# Fitting a minibinder to a Flavobacterium acetyltransferase

A surface that mixes oily side chains, charges and exposed backbone asks a binder to do two things: cover the nonpolar patches, and give a new partner to the polar groups it takes away from water. That was the problem posed by this site on a putative acetyltransferase from Flavobacterium. Every structure and binding outcome here is a computer prediction, with nothing measured.

Target sequence: MRMRMATPNDLPEMQKLYVDTIQSVCNADYTPEQIGVWTSSVANTARWEKILREQMVVLAEKNNKIIGYGTLLDDQYIDLFYVHKDHQRQGIAYRILSQIESQAQRAGTRKIWSEVSITAKPFFEKSGFKVLAQQHNLLRGVELINFRMEKTM

Starting 63-residue minibinder: MSLEERLIEIFSSLSDEEKRRAFREMRRYRAYAEKLGPEAAALFKRVYYKAAEESGEEPGPFI

Structure prediction before any mutation:
């Protein structure tokens, strides 16, 4: 496994992993309708292009395939964080988060924060993030809950 | 005009880049809006979703 920074050519594979991971990993915690609206966000091409342009995007690769990635906006906000379903529980998420935290520390960031799914909440709690609030989101008419979580650096 | 309409009008007058930055600040403080009382929280929520639409940002991204 190797870690590297993303380029624009990685975007289609990142988008596929986004959809595949949410559909396969999160279905115990979210309904099919909720999964549908969450994954429909992949169609927001302008947002995905801005992520590549404006955020630190770190990838984990194995056998020339992206198996996970995470992003950091403004050295403080984790916007995307996904690990392939076939590579769960292999320390990949911790390695991605370590890269993100290292960048935040170099920038002098005091708090890193994110808006974390029910599915990802246990990982972020074990990583030292604390829940500040449960959030009720309305996405295209469908309510989804997530958690505002923060870690003091 | 209502406070909601005034806030939306101000947001709408911003450049595309200013809208994105302003919306990101709204997202940063979203978790605290419920502590403002129910009327203020409801106002924040309505403005927040309108601002997301105008900035092209996702109102509820999550991981």
């Amino acid at each position: 496994m190797r870690m590297r920074m993303a380029t624009p050519n990685d975007l289609p594979e990142m988008q596929k992993l986004y959809v595949d991971t949410i559909q396969s990993v999160c279905n115990a915690d979210y309904t099919p309708e909720q999964i549908g609206v969450w994954t429909s966000s992949v169609a927001n091409t302008a947002r995905w292009e801005k992520i590549l342009r404006e955020q630190m995007v770190v990838l984990a690769e194995k056998n020339n395939k992206i198996i996970g990635y995470g992003t950091l906006l403004d050295d403080q906000y984790i916007d995307l964080f996904y690990v392939h379903k076939d590579h769960q529980r292999q320390g990949i998420a911790y390695r991605i988060l370590s890269q993100i935290e290292s960048q935040a520390q170099r920038a002098g960031t005091r708090k890193i924060w994110s808006e974390v799914s029910i599915t990802a909440k246990p990982f972020f709690e074990k990583s030292g993030f604390k829940v500040l609030a449960q959030q009720h989101n309305l996405l295209r008419g469908v309510e989804l809950i997530n958690f505002r979580m923060e870690k003091t650096m | 005009m209502s406070l909601e309409e005034r806030l939306i009008e101000i947001f709408s007058s911003l450049s595309d880049e200013e809208k994105r930055r302003a919306f990101r600040e709204m997202r940063r403080y979203r978790a605290y809006a419920e502590k403002l009382g129910p009327e203020a929280a409801a106002l924040f929520k309505r403005v927040y979703y309108k601002a997301a639409e105008e900035s092209g940002e996702e109102p509820g991204p999550f991981i």

The binder was modelled with its second helix against the target's strands, its third helix lending a tyrosine, and its C-terminal tail reaching among aromatic and polar groups. A script chose the substitutions, always applying them to the best design so far, called the baseline.

## Design 1

The binder was changed by Ala31→Glu + Pro61→Phe, and what followed was a severe predicted impairment of binding. No reliable complex emerged. Binder Ala31 had rested against target Arg148, while Pro61 had only grazed the target. Either an added charge or a bulky ring could have been responsible.

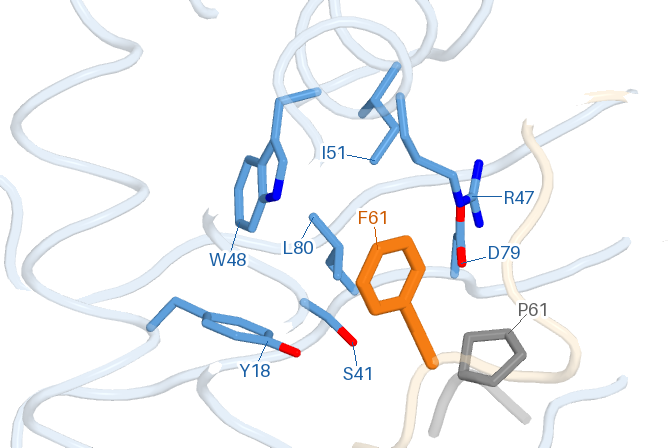
Pro61→Phe near target Arg47, Trp48 and Asp79, with the old side chain gray, the new one orange and target residues blue. Throughout, dashed lines are the polar contacts of just the one model drawn; the text goes by what most predictions agree on, which may be fewer bonds.

## Design 2

The affinity predicted for Ala31→Phe + Pro61→Met roughly equalled the baseline's. Binder Phe31 extended its packing from target Arg148 to Leu132 and Ala133. Met61 lay against target Arg47, its backbone hydrogen-bonding to Asn146. Both positions apparently had room for these larger residues, but the extra contact brought no net gain, and the starting design stayed.

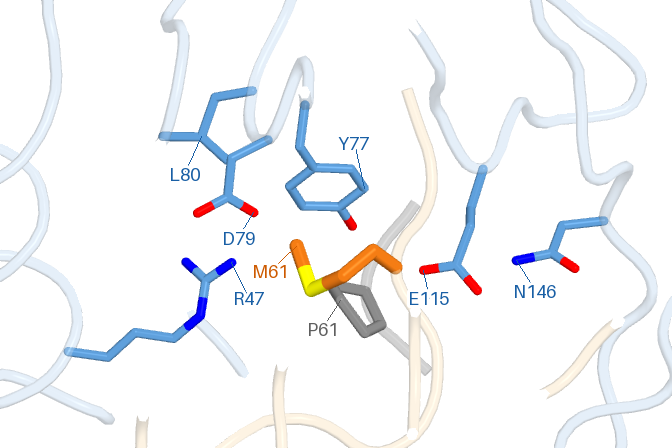
Pro61→Met with target Arg47, Asp79 and Asn146.

## Design 3

What Tyr29→Leu + Glu34→Gln did to predicted binding was improve it. Binder position 29 had no lasting target contact before or after. Glu34 had none either, but Gln34 hydrogen-bonded to the backbone of target Gln134. An amide can donate a hydrogen bond where a carboxylate cannot, which suggests an explanation, although neither substitution was tested alone. Both entered the baseline.

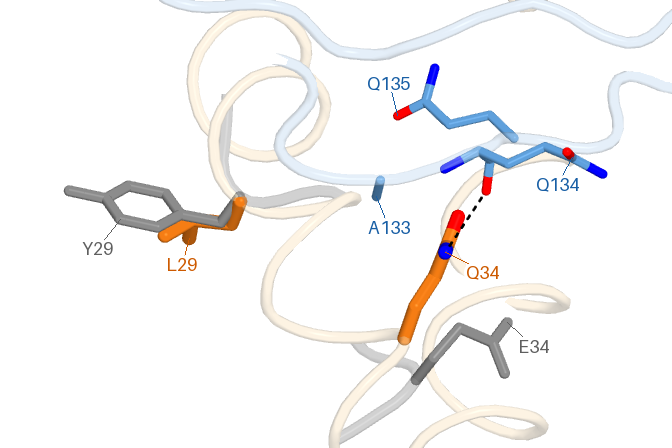
Glu34→Gln and Tyr29→Leu, shown with target Ala133, Gln134 and Gln135.

## Design 4

In the Arg30→Ser + Pro61→His variant, predicted recognition of the target was far poorer than in the baseline, and the binder found no convincing placement. Its Arg30 had formed a salt bridge with target Glu115 and a hydrogen bond with Asn137, probably beyond serine's reach. Position 61 had now accepted flexible methionine but featured in two collapses with aromatic rings, so shape may also have mattered.

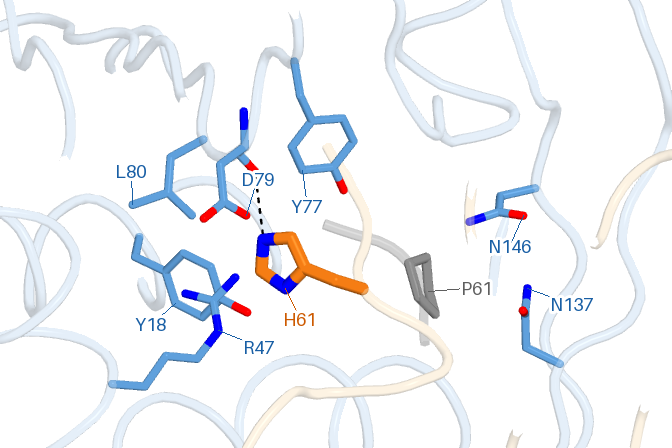
Pro61→His near target Arg47, Asp79 and Asn146.

## Design 5

Once Arg30→Lys + Ala31→Met was made, the binder was expected to grip more loosely than the baseline. Its Lys30 kept the salt bridge to target Glu115 but dropped the hydrogen bond to Asn137. Met31 added packing on target Ala133, while binder Tyr32 lost touch with target Leu132. Charge alone may not have replaced arginine's broad, branched tip, though the methionine could share the blame.

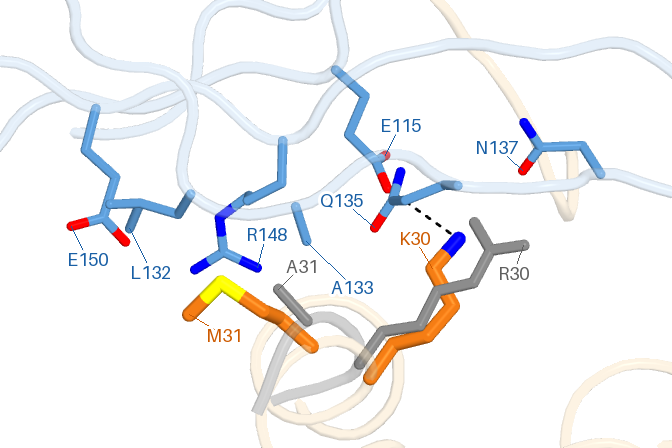
Ala31→Met and Arg30→Lys with target Glu115, Leu132, Asn137 and Arg148.

## Design 6

Pro59→Val + Ile63→Thr brought a predicted enhancement of binding. At binder position 59, packing moved from target Leu139 to Asn137. The terminal Ile63 had nestled among target Leu80, Phe81, Tyr82, Val116 and Phe124. Threonine kept the Phe124 contact and the backbone bonds to Ser117, and added hydrogen bonds to target Ser114 and the backbone of Asp79.

This oily-looking pocket thus also held polar partners, which may have suited a residue bearing both a methyl and a hydroxyl. Binder Pro61 also gained contact with target Trp38. Both substitutions were carried forward.

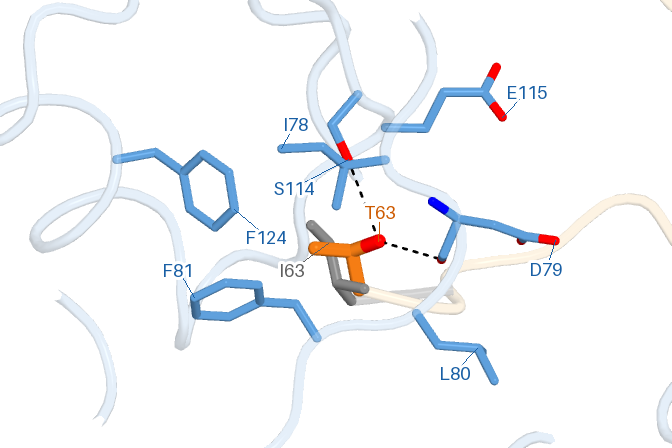
Ile63→Thr among target Asp79, Phe81, Ser114 and Phe124.

## Design 7

The computed affinity of Tyr32→Phe + Glu58→His trailed the baseline's. Binder Tyr32 had packed on target Leu132 and hydrogen-bonded to Glu150; without the hydroxyl, the ring merely brushed Arg148. Binder Glu58 had hydrogen-bonded to target Ser41 and Asn44 and paired with Arg140, whereas histidine only leaned on Arg47. Either polar loss could explain the decline.

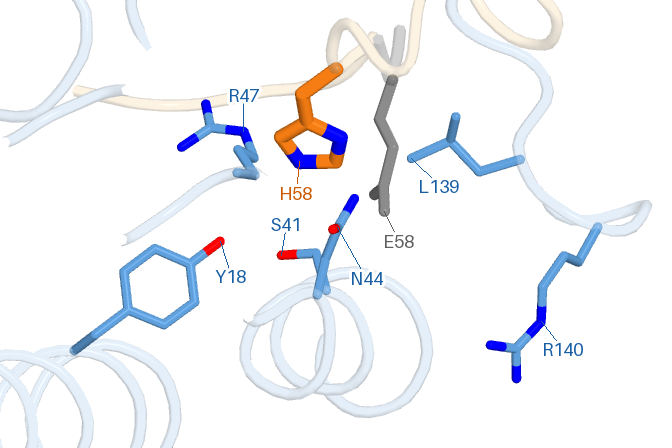
Glu58→His with target Ser41, Asn44, Arg47 and Arg140.

## Design 8

Arg27→Gly + Arg28→Lys sharply reduced predicted binding, leaving no trustworthy complex. Binder Arg27 had lain across target Tyr77, Trp113 and Glu115, with Arg28 also against Trp113. Glycine removes that covering surface and tends to destabilize helices, making it the likelier culprit.

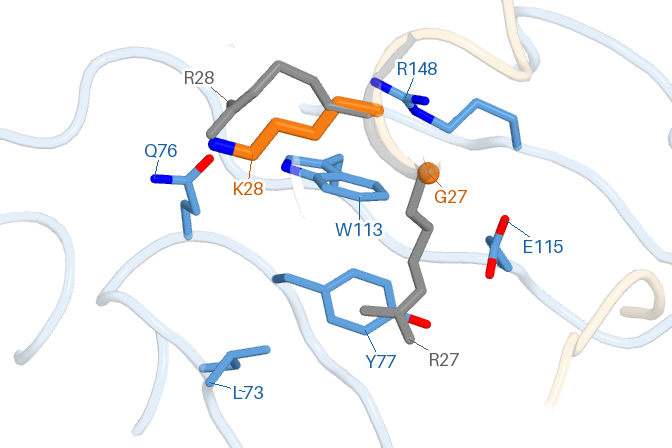
Arg27→Gly and Arg28→Lys, overlaid on the earlier design's pose, beside target Tyr77, Trp113 and Glu115.

## Design 9

With Arg28→Lys + Glu58→Tyr, modelled recognition was poorer than in the baseline. Binder Lys28 preserved the Trp113 packing and the backbone bond to Arg148 on the target, adding a hydrogen bond to Gln76. That strengthened the case against glycine in design 8. Tyr58 packed on target Ser41 and Arg47 but, like histidine, gave up glutamate's polar bonds, plausibly the costlier change.

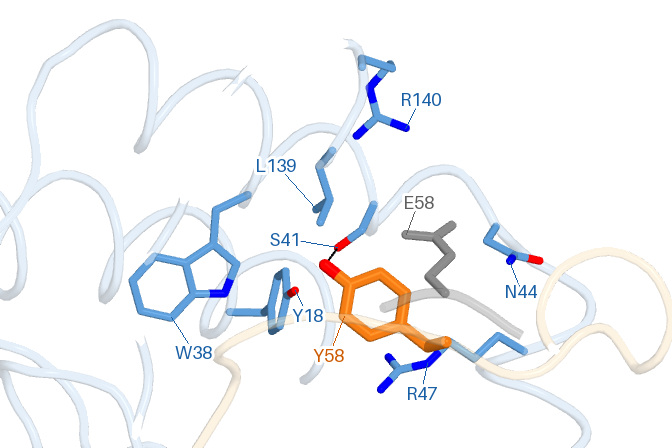
Glu58→Tyr with target Ser41, Asn44, Arg47 and Arg140.

## Design 10

After Tyr32→Trp + Gln34→Phe, the binder was predicted to hold on more loosely. Its Trp32 packed against target Leu132 and Arg148 without bonding to Glu150, and Phe34 lost the link to the Gln134 backbone. Larger rings seemed a poor exchange for well-placed hydrogen bonds.

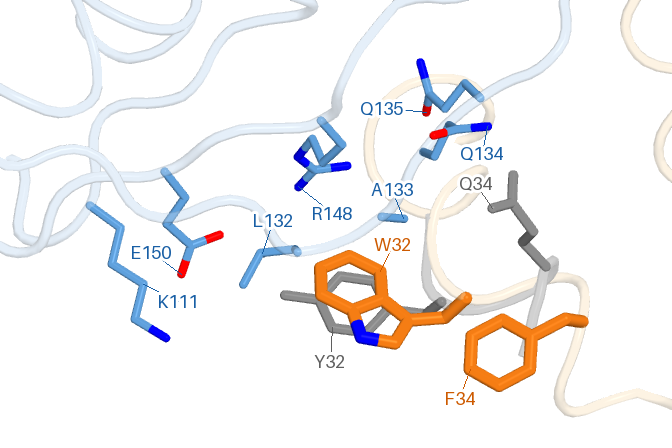
Tyr32→Trp and Gln34→Phe with target Leu132, Gln134, Arg148 and Glu150.

## Design 11

The binder received Tyr49→Gly + Phe62→Ile, and predicted binding was heavily impaired. No dependable arrangement remained. Binder Tyr49 had both packed on target Leu138 and hydrogen-bonded to its backbone; a glycine side chain offers neither and may have weakened the third helix. Phe62's steady contact in the baseline was through its backbone, to target Tyr82, so the cost of losing that ring was harder to judge.

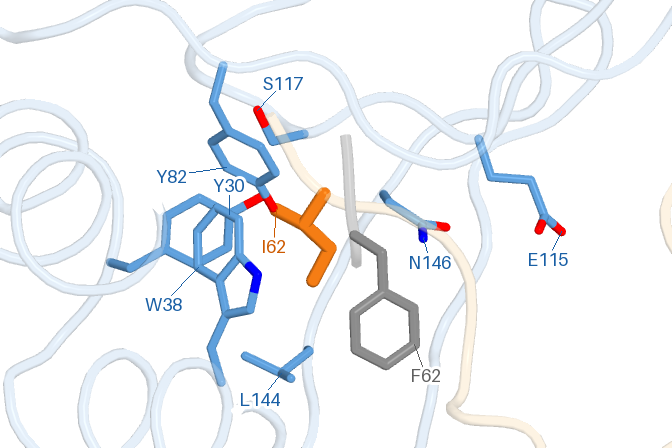
Phe62→Ile near target Tyr30, Trp38 and Tyr82.

## Design 12

Arg24→Ile + Phe62→Tyr gave a predicted affinity about level with the baseline, which was retained. Binder position 24 surrendered salt bridges to target Glu54 and Asp74, but extended its packing from Leu73 to Tyr77 and Trp113. Tyr62 kept the backbone bond to target Tyr82 and touched Arg47 and Leu80. New packing may have offset the lost charge pairing.

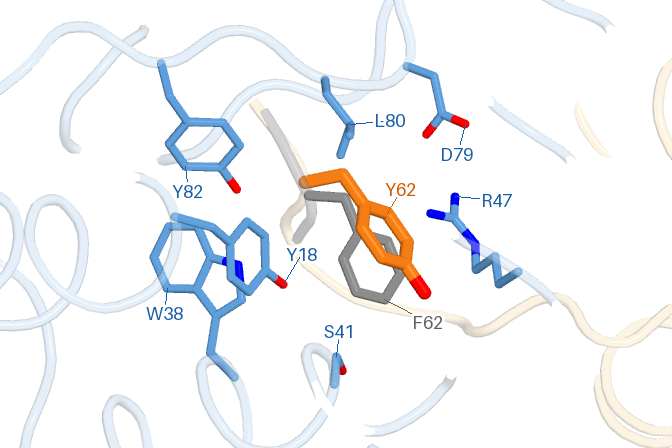
Phe62→Tyr with target Arg47, Leu80 and Tyr82.

## Design 13

What Arg28→Pro + Gly56→Asp did to computed binding was reduce it drastically, with no credible complex to inspect. Proline lacks the amide hydrogen a helix needs, and probably distorted the segment where binder Arg28 met target Trp113 and Arg148. Binder Gly56 had made little contact, though its flexibility may have helped the tail turn.

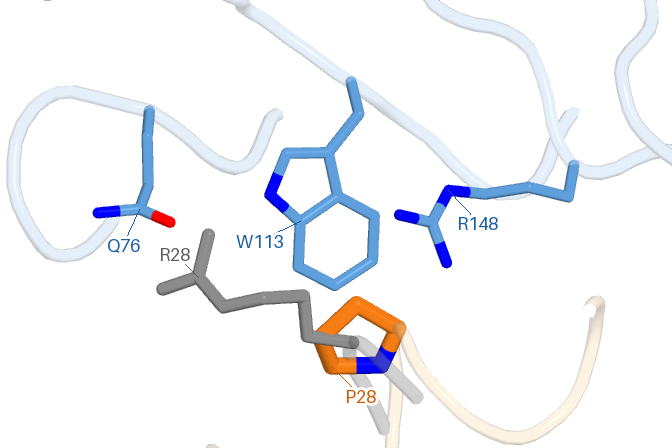
Arg28→Pro, overlaid on the earlier design's pose, near target Gln76, Trp113 and Arg148.

## Design 14

In the Val59→Pro + Thr63→Val variant, predicted recognition fell below the baseline's. Binder Pro59 returned to target Leu139. Val63, nearly threonine's shape, packed on target Val116 and Phe124 and kept the Ser117 backbone bonds, but lost those to Ser114 and Asp79. This supported a role for the hydroxyl, with a caveat: position 59 had again changed alongside it.

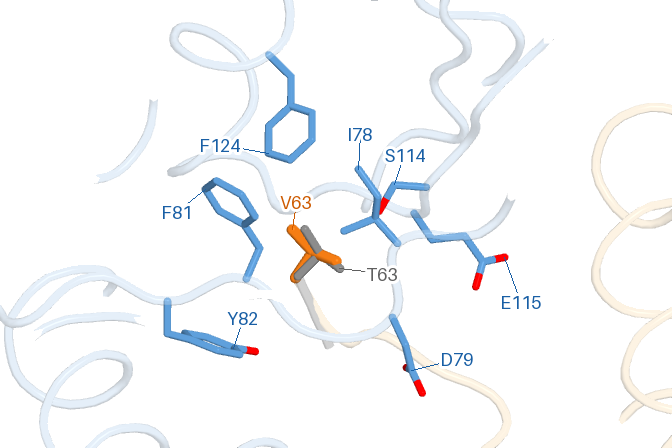
Thr63→Val among target Asp79, Ser114 and Phe124.

## Design 15

Once Arg27→Leu + Val59→Ile was made, the expected grip loosened. Binder Leu27 still covered target Tyr77 and Trp113 but no longer reached Glu115, and binder Arg30 slipped from target Gln135 and His136. Ile59 met target Asn137 just as valine had. The pattern suggested that position 27 benefited from arginine's length and charged tip as well as its hydrocarbon stem.

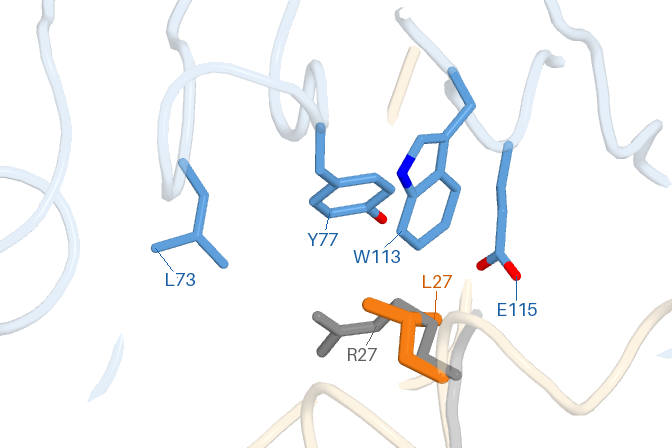
Arg27→Leu with target Tyr77, Trp113 and Glu115.

## Design 16

Tyr32→Lys + Glu57→Ser caused a large predicted impairment. Binder Lys32 made no persistent contact, despite the nearby negative charge of target Glu150, and neighbouring Ala31 lost target Leu132. Position 57 touched the target only lightly in either form. Losing both tyrosine's packing and its hydrogen bond was therefore the more evident cause.

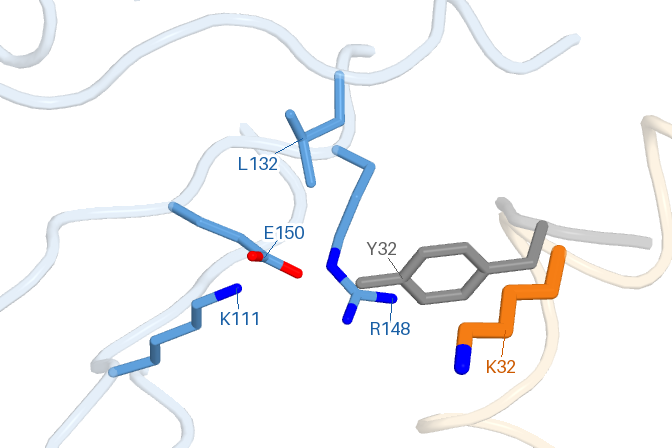
Tyr32→Lys near target Leu132, Arg148 and Glu150.

## Design 17

The affinity predicted for Arg20→Thr + Gly60→Ser exceeded the baseline's. Binder position 20 traded a salt bridge with target Glu54 for a hydrogen bond to Lys50. Gly60 had scarcely engaged the target, whereas Ser60 hydrogen-bonded to its Glu115 and Asn146.

Binder Phe62 also settled against target Tyr30 and Trp38, although Arg30 lost its Glu115 salt bridge. The small hydroxyl may have helped seat the tail, but the gain belonged to the pair, and both were kept.

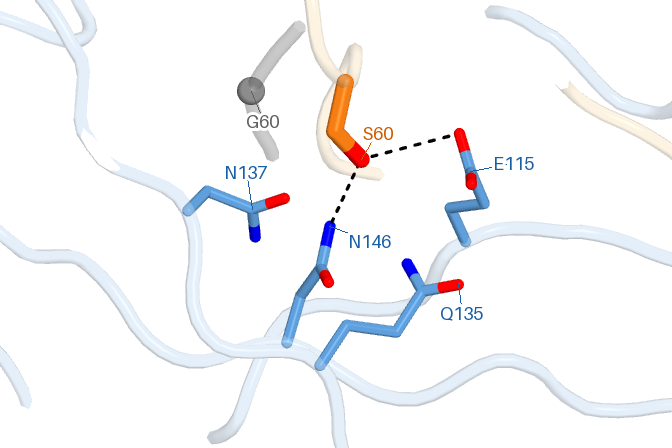
Gly60→Ser with target Glu115, Asn137 and Asn146.

## Design 18

Arg30→Lys + Ala31→Val reduced modelled binding. Binder Lys30 bonded to target Glu115 and Asn137 but stopped packing on Gln135, and binder Arg27 lost its own salt bridge to Glu115. Val31 kept only target Arg148, while binder Tyr32 lost target Leu132 and Glu150. Lysine may have competed for the glutamate, or branched valine may have nudged the helix.

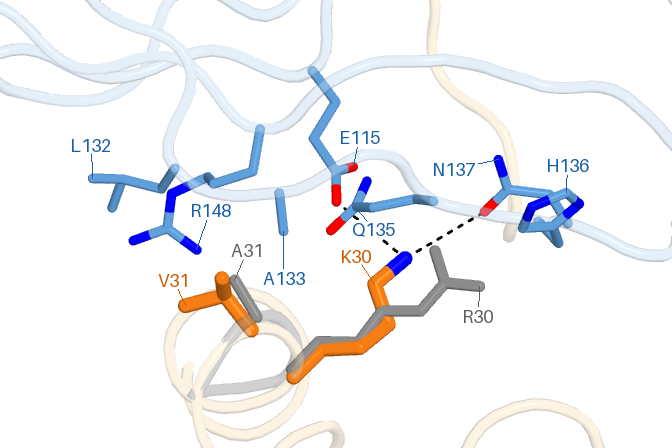
Arg30→Lys and Ala31→Val with target Glu115, Leu132, Gln135 and Arg148.

## Design 19

With Arg30→Lys + Tyr49→Thr, predicted recognition was far poorer than in the baseline. Binder Lys30 behaved as in design 18, and the Arg27 salt bridge and Tyr32 hydrogen bond again disappeared. Thr49 only skimmed target Leu138 and missed its backbone. Since the other Lys30 designs fell less far, the missing tyrosine probably deepened the loss.

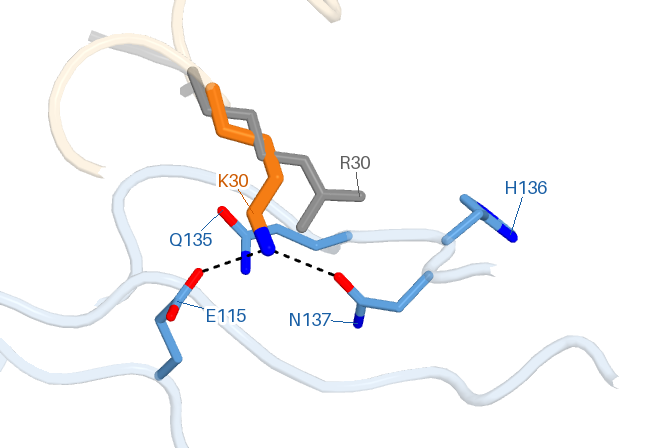
Arg30→Lys with target Glu115, Gln135 and Asn137.

## The final design

Design 17 was the best overall, with a confidently modelled interface and far better predicted binding than the start. It carried Arg20→Thr + Tyr29→Leu + Glu34→Gln + Pro59→Val + Gly60→Ser + Ile63→Thr.

Final sequence: MSLEERLIEIFSSLSDEEKTRAFREMRRLRAYAQKLGPEAAALFKRVYYKAAEESGEEVSPFT

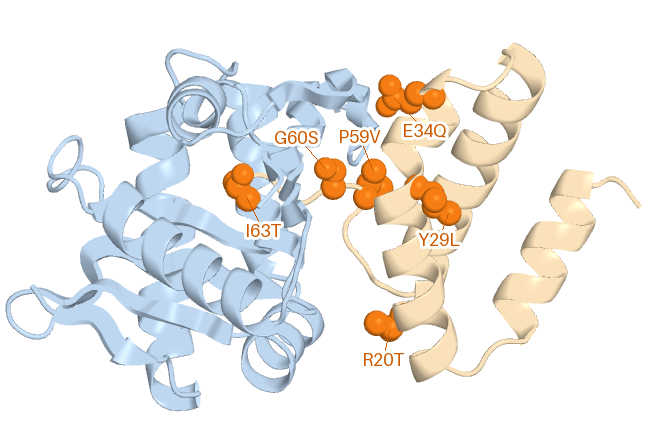
The whole final complex, with the target pale blue, the binder pale orange and side chains that differ from the start as orange spheres.

## What this target wants

Substitutions came in pairs, so preferences at single positions remain inferences. On the binder's helices, the predictions favored long side chains at 27 and 28 over target Trp113, with Arg27 also reaching Glu115, and arginine at 30 beside target Gln135 and Asn137. They favored tyrosines that both pack and hydrogen-bond: binder Tyr32 at target Leu132 and Glu150, and binder Tyr49 at target Leu138. Nothing tried improved on alanine at binder position 31, while position 24 accepted either charge pairing or nonpolar packing.

In the binder's tail, they favored glutamate at 58, valine at 59 and an aromatic ring at 62. Each predicted gain included a neutral polar group finding a partner: binder Gln34 with the backbone of target Gln134, Thr63 with target Ser114, and Ser60 and Thr20 with target Glu115 and Lys50, respectively.

The predictions argued against glycine or proline in the contact helices, aromatic rings at binder position 61, lysine at 30 or 32, and giving up a well-placed hydrogen bond for extra bulk.